Researcher: The target is ACR, a protein from Rhodobacterales, and the binder is a 67-residue minibinder.

Target sequence: MPSLWSRLTQFVTAGAGAVVLSLSLSGAVAAETACNPDQISLRGPWGSAQFSIEIADTAEERAQGLMHRASMPRGAGMLFVYDYPQRTAFWMKNTLIPLDMLFIDKSGVVTHIHENAIPGDLTPIEGGDKVFAVLEINGGLAARYGMTEGTQTRHEIFSKFGAIWAC

Starting binder: DDGLEFTEEEYEEALEEFKKPSFQKAKAEVREIKEKNGPVEEEDLKRVAKKYGVDFKSFIKFYFYAR

The two are predicted to dock like this:
Amino acid sequence: MPSLWSRLTQFVTAGAGAVVLSLSLSGAVAAETACNPDQISLRGPWGSAQFSIEIADTAEERAQGLMHRASMPRGAGMLFVYDYPQRTAFWMKNTLIPLDMLFIDKSGVVTHIHENAIPGDLTPIEGGDKVFAVLEINGGLAARYGMTEGTQTRHEIFSKFGAIWAC
Amino acid sequence: DDGLEFTEEEYEEALEEFKKPSFQKAKAEVREIKEKNGPVEEEDLKRVAKKYGVDFKSFIKFYFYAR
Repeated sequence: MPSLWSRLTQFVTAGAGAVVLSLSLSGAVAAETACNPDQISLRGPWGSAQFSIEIADTAEERAQGLMHRASMPRGAGMLFVYDYPQRTAFWMKNTLIPLDMLFIDKSGVVTHIHENAIPGDLTPIEGGDKVFAVLEINGGLAARYGMTEGTQTRHEIFSKFGAIWAC
Repeated sequence: DDGLEFTEEEYEEALEEFKKPSFQKAKAEVREIKEKNGPVEEEDLKRVAKKYGVDFKSFIKFYFYAR
């Protein structure tokens, strides 16, 4: 219950001068703006990146994934979220665009990267045993950024298990 | 991109099937098909499943949980 309003954002001094009246909101809003649920941040020795994401957190949404999409904006992705860490495997059934897949543990650490998954390929892509989330982005971006295993991610979903990079 | 969804009970039921030598051979054959012919198609998986006497849906389920 208290988790929603215990988070703070750093943004929002933006309204500070004109809207001193909104100071009473800063506690709750700060948490929301510090971690936008529609965005995931990544960082590592290679630098940092942000993606605008759709969330797939029901069985139906995860089964659908990015199937039948003819394209995806370069700054966009899909974050698959499980109820608990589990072994995962993915395939490219009915998927029309190449994807990079980042497999993420419960703390928000990328534990495996599969680059350039082939559209339509039904070969299972094994993600590992303790996967809590999977980020799918356009194929080739992981290599372009130089993303590596050990990359840290930030999103509110990782707060459930003690995020390595907290909101 | 389809993240195959499995329950905890399905994981537990599959564990003994994943240990079978015929399943390990089937898994290796799917990987060989990809290496030799490129992207694996549904007909490839059906053919491999038939070869090892496993229905297609069961083969896919067991493939993902073999260790």

What is the site like?

Modeller: It combines loops, strands and a short helical stretch, with a mix of aromatic, aliphatic, polar and charged side chains. All structures here are computed rather than measured, so read every effect on binding as a prediction.

Researcher: What do the binder replacements D1N and P39I do?

Modeller: Together they are predicted to be advantageous. The starting binder has no reliable placement on the target, whereas this design does. At the binder's N-terminus, Asn1 makes backbone-to-backbone hydrogen bonds with target Arg62 and Trp91, and also bonds to Thr95 and the Leu66 backbone. In another binder loop, Ile39 rests against target Gly120 and Asp121. Removing a charge or freeing the loop from proline could each help, but their effects cannot be separated. This becomes the template, the best design so far, on which further replacements are made.

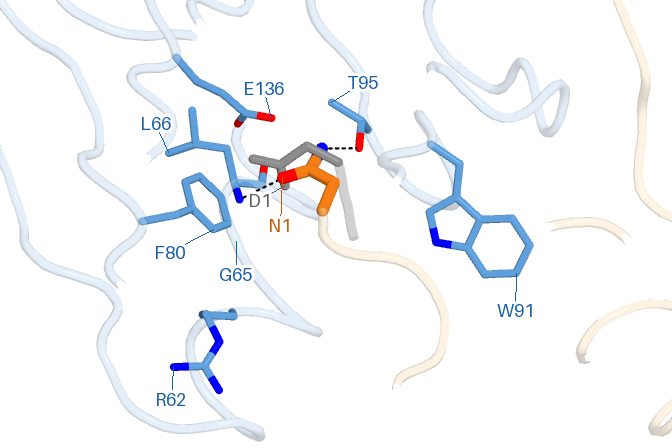
D1N near target Arg62, Leu66, Trp91 and Thr95, with the old side chain gray, the new one orange and target residues blue. Throughout, dashed lines are the polar contacts of just the one model drawn; a bond that most other predictions lack is treated as absent in the text.

Researcher: What about D2Q, next door?

Modeller: It is predicted to be advantageous and joins the template. Like the aspartate, binder Gln2 pairs with the backbone of target Arg62, lies against Arg62 and Phe90, and hydrogen-bonds to Tyr82. It adds packing against Tyr82 and a bond to the Ala89 backbone. A longer, neutral amide seems to suit these aromatic surroundings, even though binder Arg67 loses its salt bridge to target Asp129.

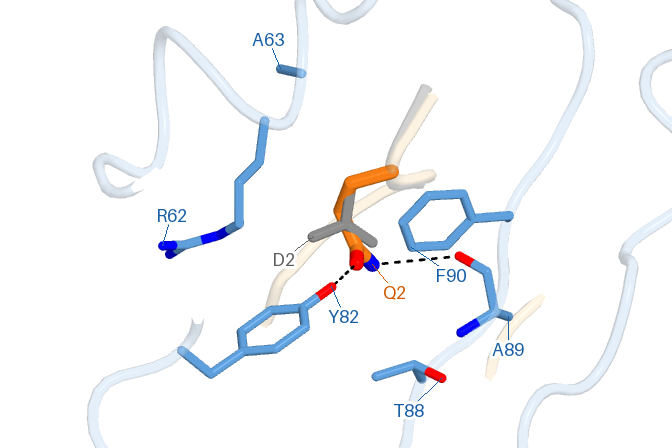
D2Q with target Arg62, Tyr82, Ala89 and Phe90.

Researcher: How do G3V, F64D and Y65N fare?

Modeller: The combination is predicted to be severely damaging, so the template stands. There, binder Gly3 pairs with the backbone of target Ala89. In the binder's fourth helix, Phe64 sits against target Ala89, Trp91 and Pro124, while the backbone of binder Tyr65 bonds to target Arg87. The new design cannot be placed reliably. A carboxylate on that nonpolar patch is a plausible cause, though either other replacement could contribute.

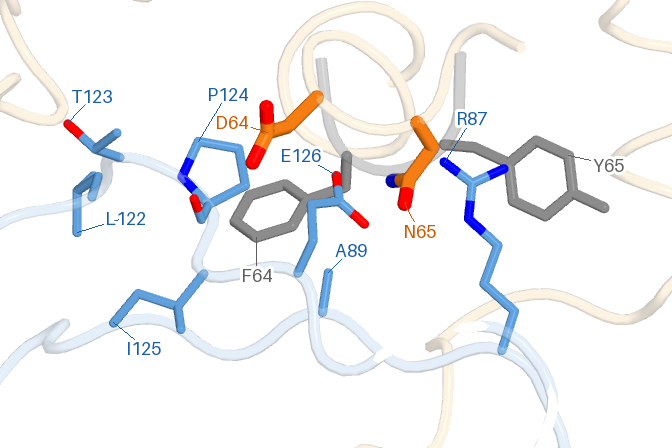
F64D and Y65N laid onto the template's pose, near target Arg87, Ala89 and Pro124.

Researcher: And V40N with F64Y?

Modeller: This pair is also predicted to be severely damaging and is dropped. In the template, binder Val40 uses its loop backbone to bond to target Asp121 and Leu122, and binder Phe64 covers the nonpolar patch. Both replacements add polarity, but with no dependable pose for the design, contacts cannot show which is responsible.

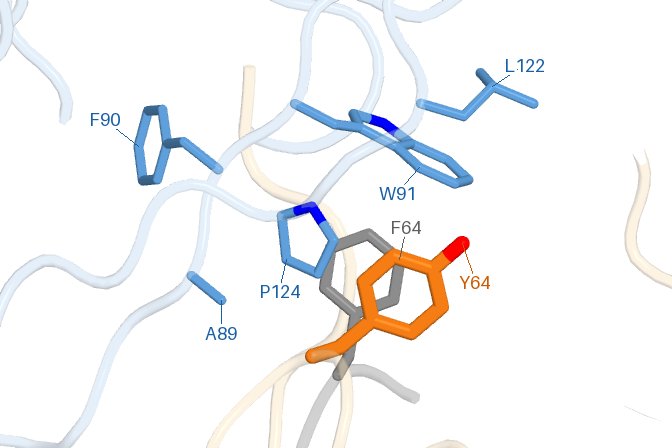
F64Y with target Ala89, Trp91 and Pro124.

Researcher: What happens with Q2M and F64V?

Modeller: They are predicted to be damaging, and neither is kept. Binder Met2 retains the backbone bond to target Arg62 and adds contact with Phe80, but loses glutamine's hydrogen bonds to Tyr82 and Ala89. Binder Val64 still meets target Ala89 and Pro124 but no longer reaches Trp91. Target Arg87 gains packing from binder Tyr11 and loses its bond to binder Tyr65. The added packing apparently does not repay these losses.

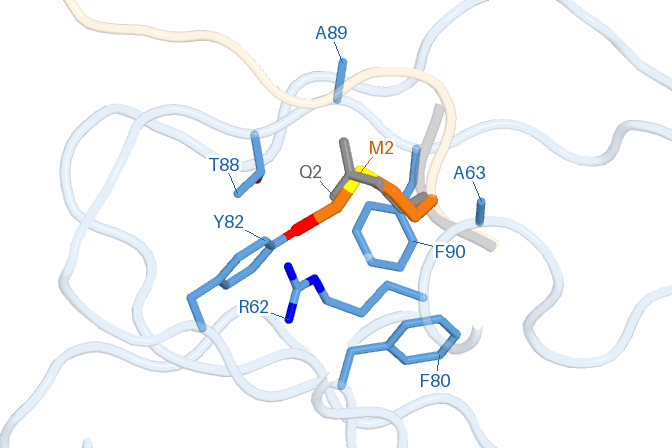
Q2M among target Arg62, Phe80, Tyr82 and Phe90.

Researcher: What about V40Y, E42G and Y63R?

Modeller: These are predicted to be strongly damaging, leaving the template unchanged. Beforehand, binder Val40 and Glu42 both engage target Leu122, and binder Tyr63 lies against target Pro124. Afterwards, no convincing placement emerges. Glycine might loosen the third helix, where position 42 sits, but that cannot be separated from the added bulk at 40 or charge at 63.

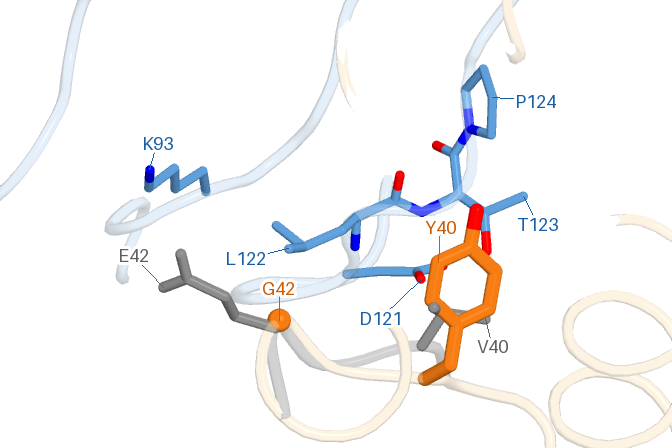
V40Y and E42G laid onto the template's pose, near target Asp121, Leu122 and Thr123.

Researcher: How does a design with G3T, K34L and E41V compare?

Modeller: It is predicted to be strongly damaging and is set aside. Binder Thr3 keeps the backbone pairing with target Ala89, adds another bond to it, and presses against Ala89, Phe90 and Trp91. In the binder's second helix, Leu34 still contacts target Thr123 but cannot make lysine's salt bridge to Asp121. Binder Val41, like the glutamate, only grazes the target, and binder Tyr65 loses its bond to target Arg87. The missing charge pair or crowding at position 3 may outweigh the new contacts.

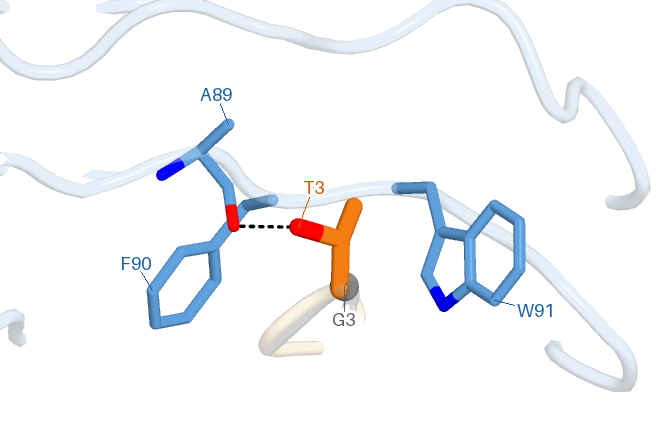
G3T beside target Ala89, Phe90 and Trp91.

Researcher: And Y63L alone?

Modeller: That replacement is predicted to be advantageous and is carried forward. Binder Leu63 only brushes target Pro124, where tyrosine packed against it. However, binder Ile60 now meets target Trp91, and binder Arg67 regains its salt bridge to target Asp129. The smaller side chain may let the fourth helix settle better as a whole.

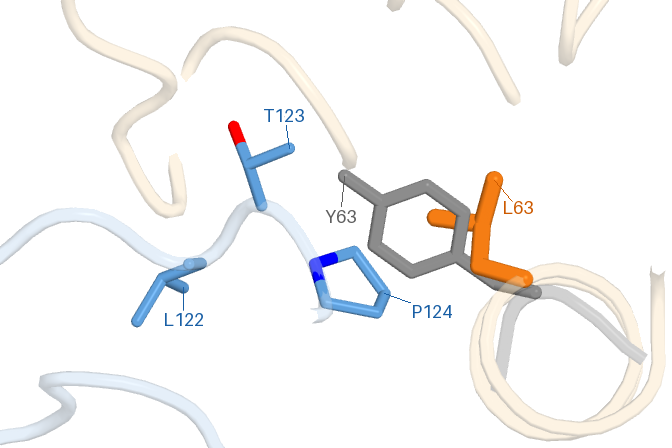
Y63L near target Leu122, Thr123 and Pro124.

Researcher: What do L4Y and E41K bring?

Modeller: The pair is predicted to be advantageous, so both enter the template. Both are in binder loops. Position 4 has no persistent target contact before or after, and position 41 just skims target Leu122 with either charge. The contacts do not explain the gain.

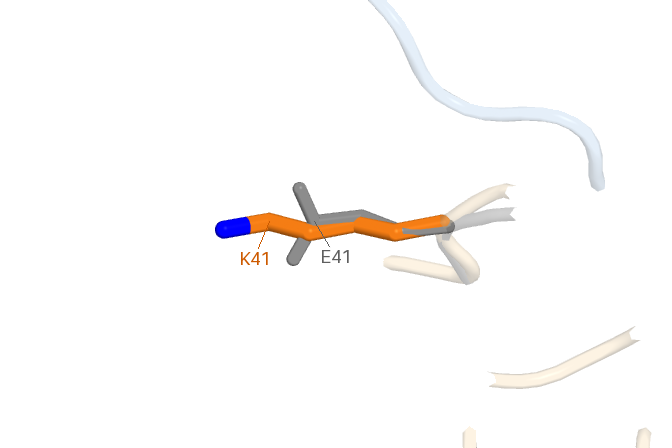
E41K, with no target residue close enough to be drawn.

Researcher: What about E5Y with F64Y?

Modeller: This design is predicted to be damaging, and the template holds. Binder Tyr5 trades glutamate's salt bridge to target Arg62 for glancing contacts. Binder Tyr64 keeps target Trp91 and Pro124 but leaves Ala89 for Leu122, bonding to its backbone. Elsewhere, binder Lys27 pairs with target Glu126 while nearing the like-charged Arg87, and binder Gln2 loses its bonds to target Tyr82 and Ala89. Poorer anchoring of the N-terminal loop may be the cost.

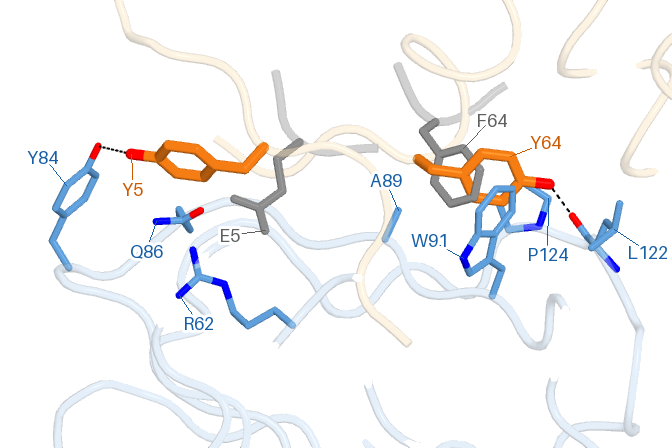
F64Y and E5Y with target Arg62, Trp91, Leu122 and Pro124.

Researcher: And K34R, V40Y and L45V?

Modeller: Together they are predicted to be severely damaging, and none is retained. Binder Arg34 touches target Thr123 but, despite its positive charge, forms no salt bridge to Asp121. Binder Tyr40 keeps the backbone pairing with target Leu122 and packs against Leu122 and Thr123, yet also loses its bond to Asp121. In the binder's third helix, Val45 scarcely reaches target Leu122, which leucine packed against. Other contacts come and go, but releasing Asp121 is a plausible part of the penalty.

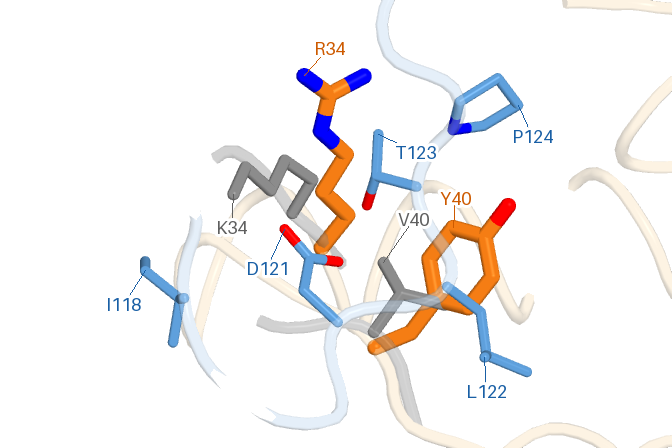
V40Y and K34R near target Asp121, Leu122 and Thr123.

Researcher: How do K27G, V30I and E35R turn out?

Modeller: They are predicted to be advantageous as a set and join the template. All lie in the binder's second helix, and none holds a lasting target contact before or after. An effect on the binder's own fold or charge is possible, but the interface offers no explanation.

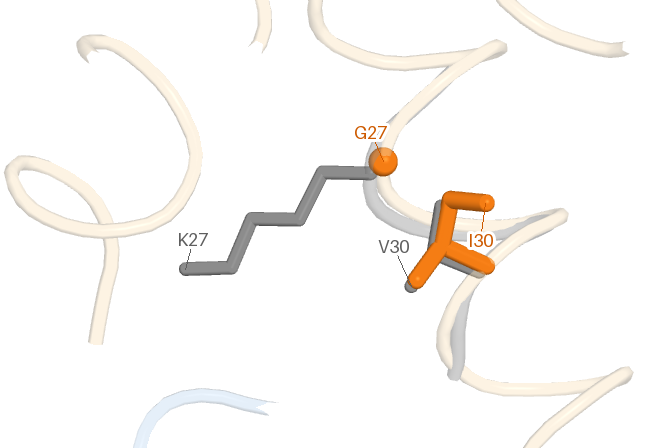
K27G and V30I, with no target residue near enough to be drawn.

Researcher: What does G3A do?

Modeller: It is predicted to be damaging, so the template keeps glycine. Binder Ala3 preserves the backbone pairing with target Ala89 and adds contact with Trp91. Farther away, binder Leu63 loses touch with target Pro124, and the backbone of binder Phe64 loses a bond to target Arg87. In this setting, accommodating the methyl group may displace the fourth helix.

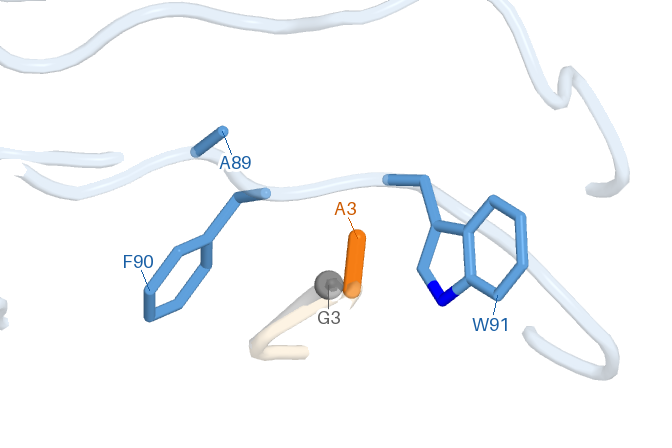
G3A beside target Ala89, Phe90 and Trp91.

Researcher: What about N1D, E5S and A66S?

Modeller: This set is predicted to be damaging and is not adopted. Binder Asp1 keeps asparagine's bonds to target Trp91, Thr95 and Glu136, but puts a negative charge near Glu136. Binder Ser5 exchanges the salt bridge with target Arg62 for a hydrogen bond to Gln86. Position 66, in the binder's tail, stays marginal. Less favorable electrostatics at the N-terminus is a reasonable inference, though no replacement is isolated.

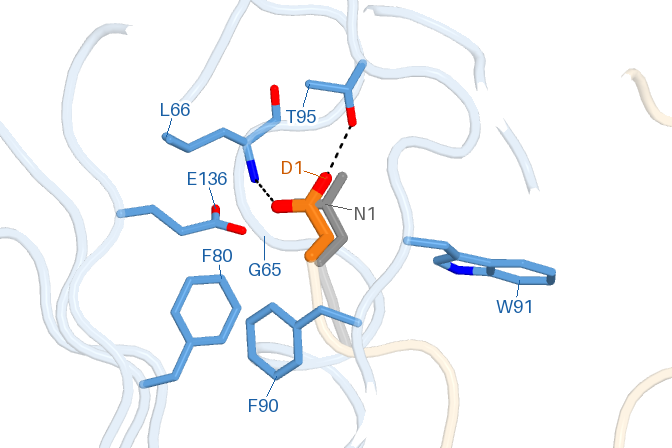
N1D near target Leu66, Trp91, Thr95 and Glu136.

Researcher: And G3A combined with F23Y and F56Y?

Modeller: That combination is predicted to be advantageous and becomes the template. The binder's N-terminal loop shifts register. Its Ala3 pairs with the backbone of target Arg62 instead of Ala89 and nestles against Arg62, Phe80 and Phe90. Binder Gln2 moves its backbone pairing from target Arg62 to Ala63, while binder Asn1 bonds differently to target Trp91 and releases Glu136. Binder positions 23 and 56, in the second and fourth helices, have no steady target contact with either ring. Since G3A alone is predicted to be damaging on the same template, one or both tyrosines seem to help indirectly.

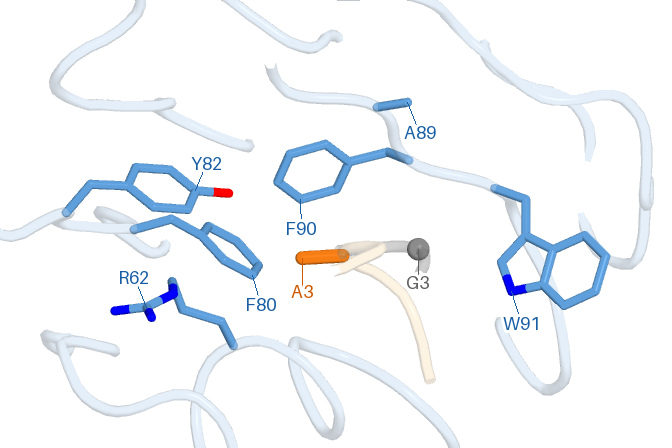
G3A with target Arg62, Phe80, Ala89 and Phe90.

Researcher: What is the effect of R67A?

Modeller: It is predicted to be damaging, and arginine stays. At the binder's C-terminus, Arg67 forms a salt bridge with target Asp129 and lies against Arg87 despite their like charges. Alanine holds no stable contact. Binder Phe6 also loses target Arg87 and Thr88, and binder Ala3 loses target Phe80, suggesting that the arginine helps steady the wider interface.

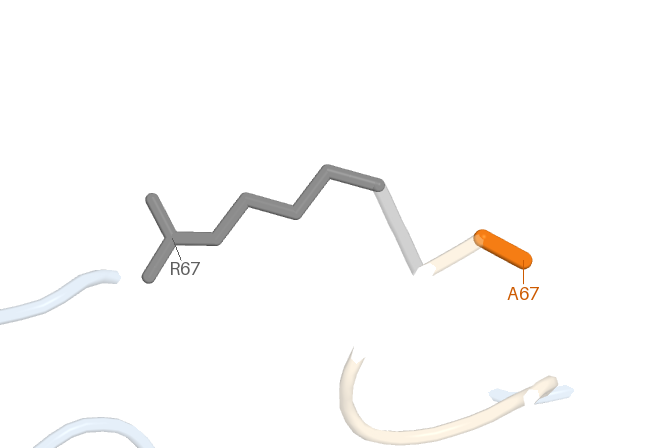
R67A, with the old binder laid onto the new pose and no target residue close enough to be drawn.

Researcher: Which design is best overall?

Modeller: The one carrying D1N, D2Q, G3A, L4Y, F23Y, K27G, V30I, E35R, P39I, E41K, F56Y and Y63L. It is predicted to be far better than the start, with a confidently modelled interface.

Its sequence: NQAYEFTEEEYEEALEEFKKPSYQKAGAEIREIKRKNGIVKEEDLKRVAKKYGVDYKSFIKFLFYAR

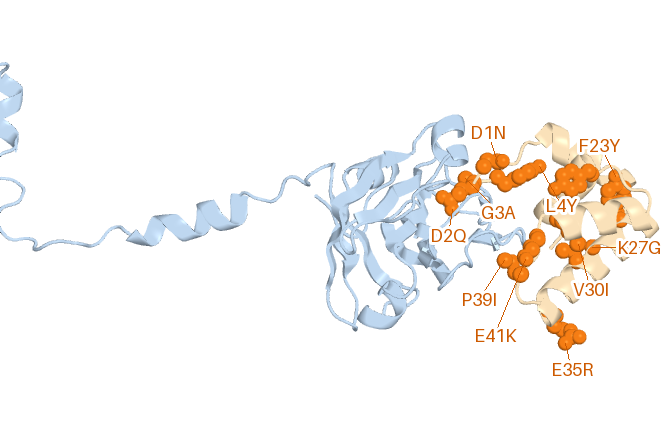
The whole final complex, with the target pale blue, the binder pale orange and side chains that differ from the start as orange spheres.

Researcher: So what does this target want from a binder?

Modeller: The predictions favor three contact regions. The first is an N-terminal loop that pairs with the backbones of target Arg62, Ala63, Ala89 and Trp91. It carries neutral amides at binder positions 1 and 2, a small residue at 3, glutamate at 5 for target Arg62, and phenylalanine at 6 against target Arg87 to Ala89. Alanine at 3 is favored only alongside the tyrosine pair at 23 and 56.

The second holds target Asp121 and Leu122 through the charge of binder Lys34, the backbone of Val40, and the aliphatic side chains of Ile39 and Leu45. The third places hydrophobic binder Ile60, Leu63 and Phe64 over target Ala89, Trp91 and Pro124, with binder Arg67 reaching target Asp129.

In the binder, the predictions argue against acids at 1 and 2, giving up the salt bridges at 5, 34 and 67, branched residues at 3, and replacing Val40 or Phe64. Most of those cautions come from combined replacements, so they are less certain than the individually supported preferences for Gln2, Leu63 and Arg67.